# A nanobody against a Bacteroidota DUF4249 protein

A tyrosine on one strand of this DUF4249 family protein marks the site: the starting nanobody's CDR3 lies against it, hydrogen bonding backbone to backbone. All structures and outcomes here come from comparing computed models, not from measurement.

Target: MKHYLIIFLSCFFISCDPEENDLGPNFIDPNPNDVEIRIKNKTSYLLDSVYINTSGGESLYGNLSLFERSSYSSFRFAYPIFNIKFKVAEKKFSYTPASYDGEEKIANGKYTLEISEIDTSAISFSYFLNED

Starting nanobody: QVQLVESGGSLVQPGGSLRLSCAASGRTRLLAAMGWFRQAPGKEREFVAAIRLRGGTTNYADSAKGRFTLSRDNTKNTVYLQMNSLKPDDTAVYYCAATKRHTPYYYEEIFDYWGQGTQVTVSS

Folding the sequences together gives this model.
Amino acid sequence: MKHYLIIFLSCFFISCDPEENDLGPNFIDPNPNDVEIRIKNKTSYLLDSVYINTSGGESLYGNLSLFERSSYSSFRFAYPIFNIKFKVAEKKFSYTPASYDGEEKIANGKYTLEISEIDTSAISFSYFLNED
Amino acid sequence: QVQLVESGGSLVQPGGSLRLSCAASGRTRLLAAMGWFRQAPGKEREFVAAIRLRGGTTNYADSAKGRFTLSRDNTKNTVYLQMNSLKPDDTAVYYCAATKRHTPYYYEEIFDYWGQGTQVTVSS
Repeated sequence: MKHYLIIFLSCFFISCDPEENDLGPNFIDPNPNDVEIRIKNKTSYLLDSVYINTSGGESLYGNLSLFERSSYSSFRFAYPIFNIKFKVAEKKFSYTPASYDGEEKIANGKYTLEISEIDTSAISFSYFLNED
Repeated sequence: QVQLVESGGSLVQPGGSLRLSCAASGRTRLLAAMGWFRQAPGKEREFVAAIRLRGGTTNYADSAKGRFTLSRDNTKNTVYLQMNSLKPDDTAVYYCAATKRHTPYYYEEIFDYWGQGTQVTVSS
């Protein structure tokens, strides 16, 4: 069975460069990415390789300095909870929802995911998603 | 943006039981946890119990363990505190609280939304 390749890296190949404009005339993408999320580092730690996956998309935000706020990334949709990953001094931190059963997608719009209260001994952190 | 309304506070005799309710309304989809605090006359407000709205994990203060049970209905917008074997020391205003913060630890400062409180009096 030839199932599939993970093509999330191919987004670079089909980026918004001139070749990306091979979308035909009359193409209408009614709501390609209506949820925008940025990350706010509310800690004094450098966050390395910050990443989220909302099921409506994924984004690598890269590094966030102490108290830094990222730019927005766009997602087709998100739930109130989603996958979050980052590192602090090579220690890996993550939250992964066990399931999306019973969850409803959040409204289209802009959000800030605030990361706070990192404990590098317990490998724990706090976060909340704020509507902008 | 989120409103919390407590009910069920009453006067009861020692050894009695009460069930407190807290209904959340408004923009509740982003809530992460709900819980109960209490404040007795002349004392600071203290943690009683909290429940994570996803997964249902509960945490109790030592004074509540074995006597109080925190639960929620299937709609996720109402939590209940069943209080059994009540003692005079349980006399307090009980406050419902809620937070959008996902955290391993529950303490007063993480809760952003508070109800008006409901009085529980345990007296002969």

Numbering is sequential along each chain, not by an antibody scheme. All mutations are in the nanobody, and each mutant is compared with its parent, the best design so far.

## CDR3 along the target's strands

Q: Binder R101 hydrogen bonds to target S116 and rests on S126 and F128, while binder K100 and P104 only graze the target. What do K100W, R101F and P104H do together?

A: The predicted effect is strongly negative. No reliable pose emerges, so the cause cannot be traced, though three new rings may crowd the loop.

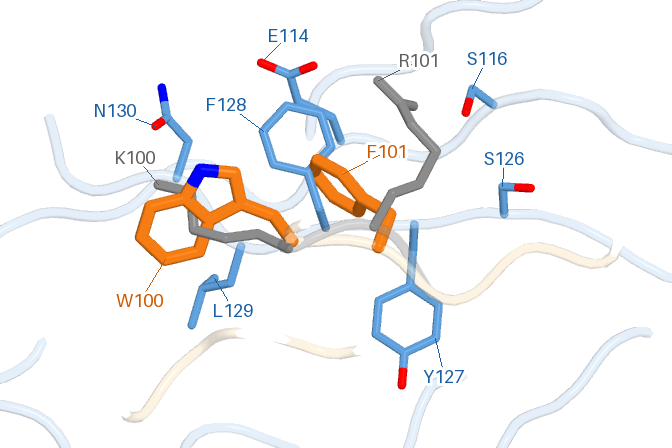
R101F and K100W overlaid on the parent's pose near target S116, S126 and F128, with old side chains gray, new ones orange and target residues blue. In every panel, a dashed line is a polar contact in that particular model; the text goes by what most predictions agree on, which may be fewer bonds.

Q: Binder T103 hydrogen bonds to target S126. How does T103I fare?

A: It is predicted to destabilize the complex. Isoleucine touches S126 but has no hydroxyl, so the lost hydrogen bond is the likely cost.

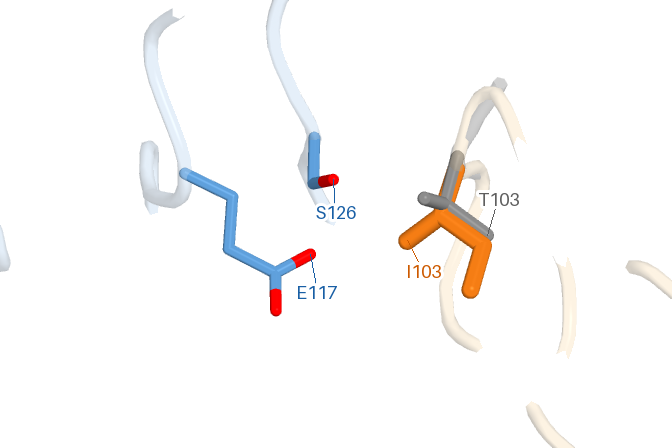
T103I beside target E117 and S126.

## CDR1 and CDR2 at the target's loops

Q: Binder L30 sits against target P80, L129 and E131. What happens with L30F?

A: The predicted effect is positive, and this mutant becomes the parent. F30 keeps E131 and trades the other two for I106 and Y111, suggesting that the ring fits this largely nonpolar patch better.

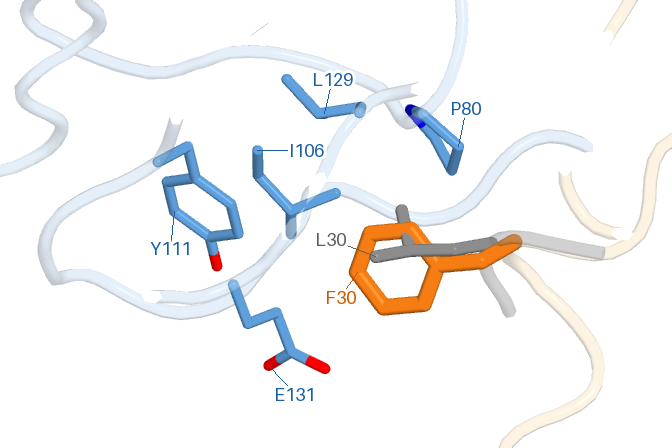
L30F among target P80, I106, Y111, L129 and E131.

Q: Binder R54 touches target I81 and forms a salt bridge with E103; binder T103 now hydrogen bonds to target E117 and S126. What about R54Y with T103G?

A: The pair is predicted to destabilize the complex. Y54 lies against target P80, I81 and E103 without the salt bridge, and glycine loses both hydrogen bonds. Either loss could be responsible.

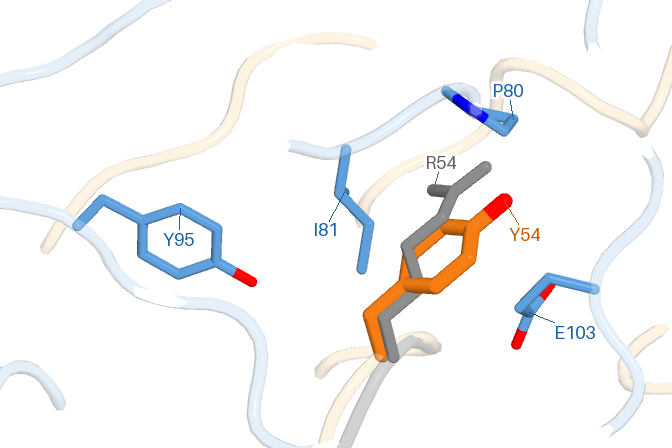
R54Y near target P80, I81 and E103, with the parent overlaid on the new pose.

## The flanks of the interface

Q: Binder R27 pairs with target E131, binder P104 skims target S124 to S126, and binder Y107 rests on and hydrogen bonds to target E117. What follows from R27F, P104W and Y107K?

A: A large negative effect is predicted. W104 reaches S124, but F27 and K107 make no lasting contact. Releasing both glutamates probably outweighs the added packing.

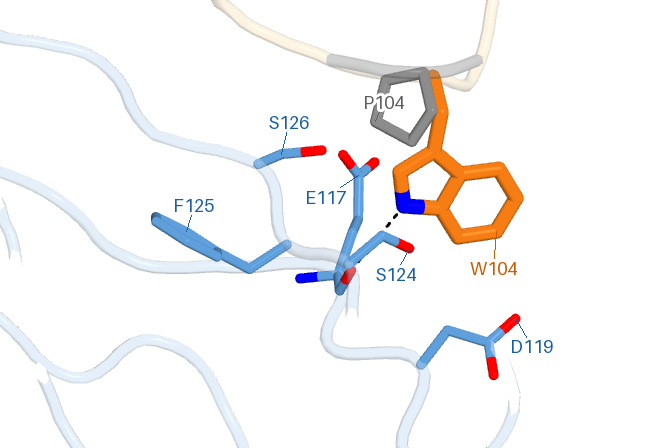
P104W near target S124, F125 and S126.

Q: Binder H102 holds target Y127 through packing, a backbone hydrogen bond and a second hydrogen bond; binder Y105 leans on target E117. How do H102F and Y105R fare?

A: They are predicted to destabilize the complex greatly. F102 keeps the backbone bond and packing and adds target I81, but its nonpolar ring cannot make the second bond. R105 hardly reaches E117, so both changes may contribute.

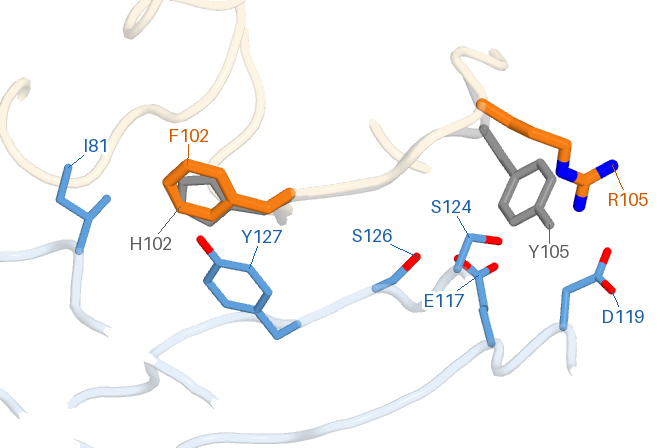
H102F and Y105R near target I81, E117 and Y127.

## Around the CDR1 patch

Q: Binder R27 pairs with target E131, binder F30 covers target I106, Y111 and E131, and binder R101 bonds to target S116. What do R27S, F30Y and R101N do?

A: The predicted effect is strongly negative. Three contacting residues change at once, and without a dependable pose none can be singled out.

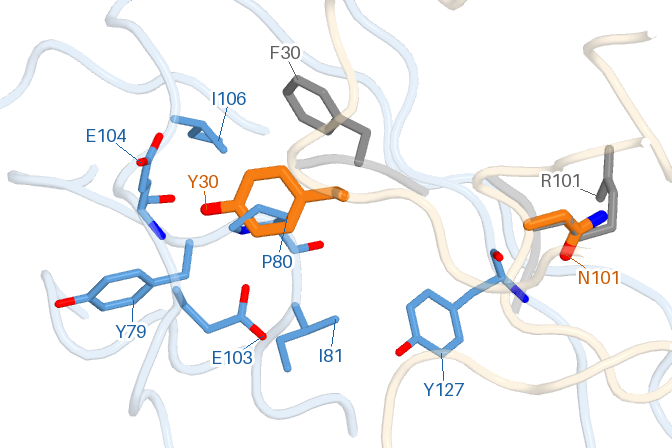
F30Y and R101N overlaid on the parent's pose, with target P80, I106 and Y127.

Q: Binder F30 occupies that same patch, while binder R52 has no stable target contact. What about F30L with R52E?

A: This mutant is predicted to destabilize the complex. L30 touches target P80 and E131 but leaves I106 and Y111, consistent with undoing the earlier gain. E52 makes no contact, though its charge could still matter.

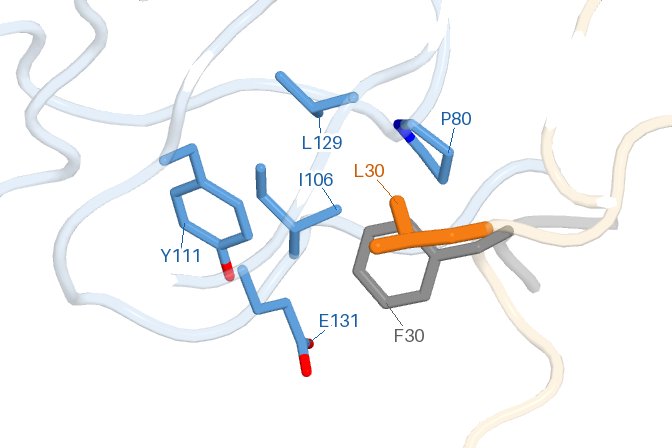
F30L among target P80, I106, Y111 and E131.

Q: Binder F30 covers target I106 and Y111, binder R54 pairs with target E103, and binder Y107 bonds to target E117. What comes of F30W, R54K and Y107N?

A: A large destabilization is predicted. The model settles on no convincing pose, leaving no contacts to explain it.

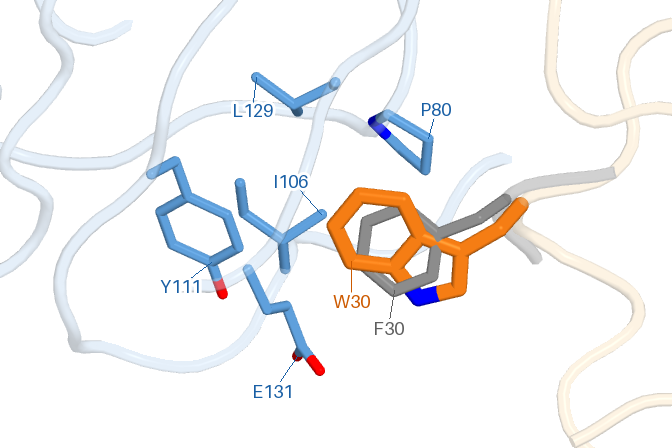
F30W with target I106, Y111 and E131.

## The target's glutamates

Q: Binder R27 and R54 form salt bridges with target E131 and E103, respectively, and binder Y105 touches target E117. What do R27G, R54Y and Y105R do?

A: Their predicted effect is strongly negative. Both salt bridges go, although Y54 rests on target P80, I81 and E103, and R105 only brushes the target. Binder R29 also loses its contacts, suggesting that glycine unsettles CDR1.

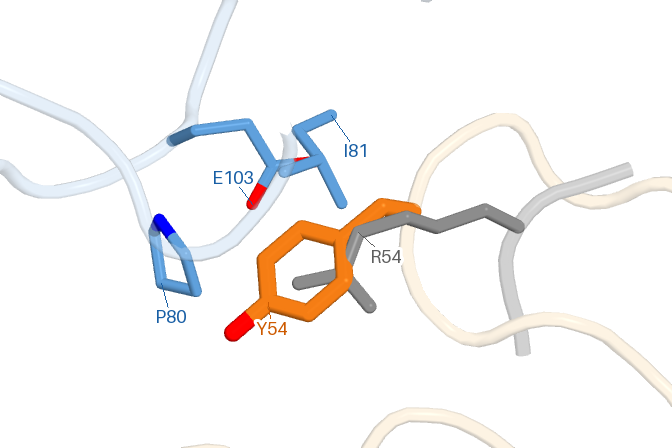
R54Y beside target P80, I81 and E103.

Q: Binder R54 pairs with target E103, binder K100 lies on target F128, and binder Y107 bonds to target E117. How do R54S, K100R and Y107N fare?

A: The predicted effect is neutral, and the parent stays. S54 hydrogen bonds to E103, which gains a salt bridge from binder framework K76, and R100 bonds to the backbone of target L129. These gains may offset N107 losing E117.

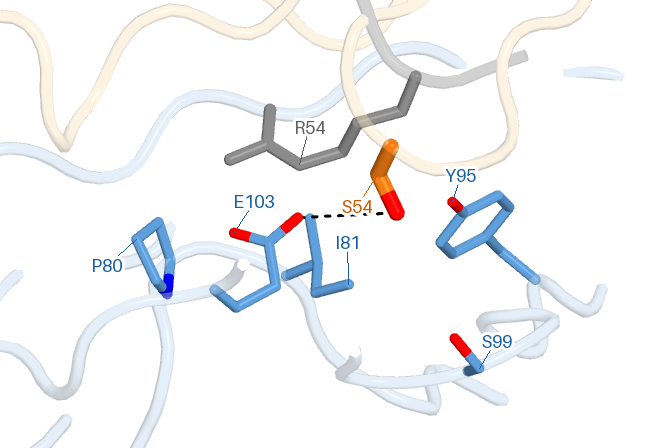
R54S near target I81 and E103.

## CDR1 and CDR3 across the site

Q: Binder R29 touches target P80, pairs with E104 and bonds to the K105 backbone. Binder F30 covers target I106 and Y111, and binder T103 bonds to target E117 and S126. What about R29N, F30W and T103H?

A: They are predicted to destabilize the complex. W30 keeps the patch and adds target L129, but N29 makes only glancing contact and H103 loses the S126 hydrogen bond. Those losses are plausible causes.

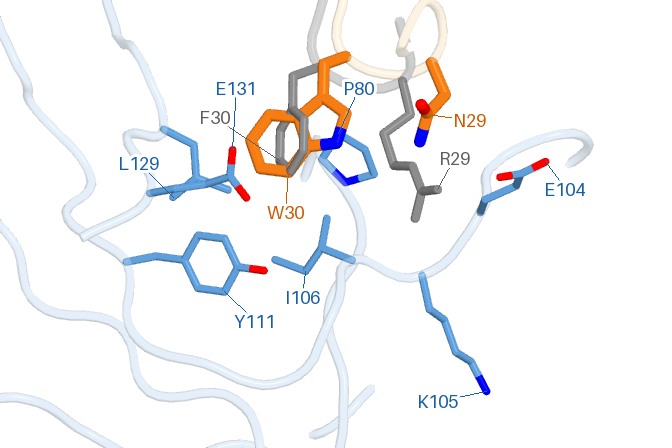
F30W and R29N near target P80, E104, I106 and Y111.

Q: Binder R29 contacts target P80, E104 and K105, and binder K100 rests on target F128. What do R29L and K100R do?

A: They are predicted to stabilize the complex, and both pass into the new parent. L29 gives up its polar bonds and nestles against target P80, E104 and I106. R100 keeps F128, bonds to the L129 backbone and pairs with E131. Nonpolar packing and arginine's longer reach may both help.

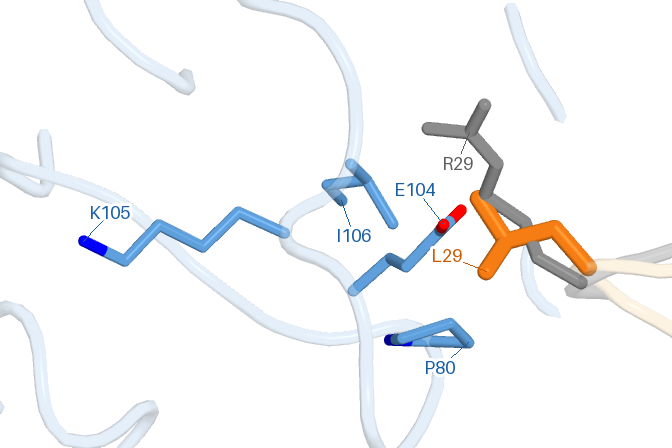
R29L among target P80, E104, K105 and I106.

Q: Binder R54 touches target I81 and pairs with E103, while binder R101 and Y105 hydrogen bond to target S116 and D119, respectively. What follows from R54H, R101F and Y105N?

A: The predicted effect is positive, and all three carry forward. H54 keeps I81 and hydrogen bonds to E103, N105 loses contact, and F101 spreads over target E117, S126, Y127 and F128. That broad packing may help, but R101F also appeared in a strongly negative mutant, so its companions seem to matter.

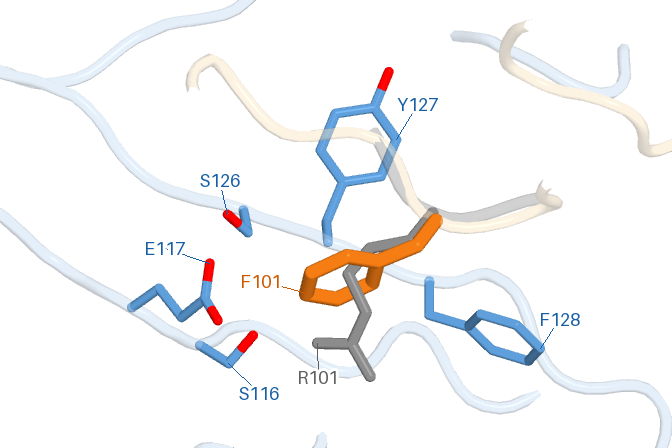
R101F against target E117, S126, Y127 and F128.

Q: Binder L29 sits on target P80, E104 and I106, binder P104 on target S124, and binder Y107 rests on and bonds to target E117. How do L29H, P104S and Y107R fare?

A: The predicted effect is negative. H29 retains only E104 and S104 loses contact. R107 forms a salt bridge with E117, which apparently does not repay the lost packing.

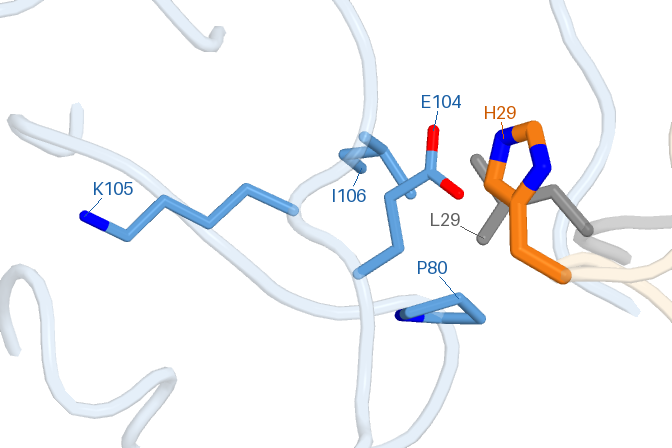
L29H near target P80, E104 and I106.

## What this target wants

The best design carries R29L, L30F, R54H, K100R, R101F and Y105N. Its modelled interface is confident, and it is predicted to form a far more stable complex than the starting nanobody.

Best design: QVQLVESGGSLVQPGGSLRLSCAASGRTLFLAAMGWFRQAPGKEREFVAAIRLHGGTTNYADSAKGRFTLSRDNTKNTVYLQMNSLKPDDTAVYYCAATRFHTPNYYEEIFDYWGQGTQVTVSS

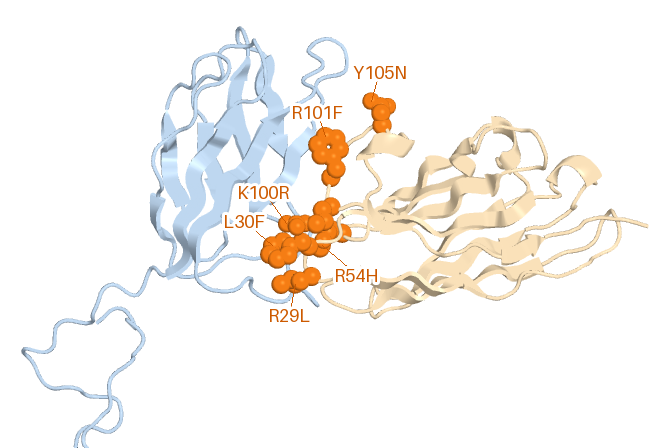
The whole final complex, with the target pale blue, the binder pale orange and side chains that differ from the start as orange spheres.

The predictions favor nonpolar CDR1 side chains over target P80, I106 and Y111: leucine at binder position 29 and, most clearly, phenylalanine at 30. Along the strand around target Y127, they favor binder F101 for packing, H102 for backbone pairing plus a polar ring, and T103 for its hydroxyl.

The favored designs also give the target's glutamates partners: binder R27 and R100 for E131, H54 and K76 for E103, and Y107 for E117. A hydrogen bond appears sufficient at binder position 54.

The predictions disfavor isoleucine at binder position 103. Replacing binder R27, H102 or P104, or adding R105, also looks risky, although those mutations were tested only in combinations.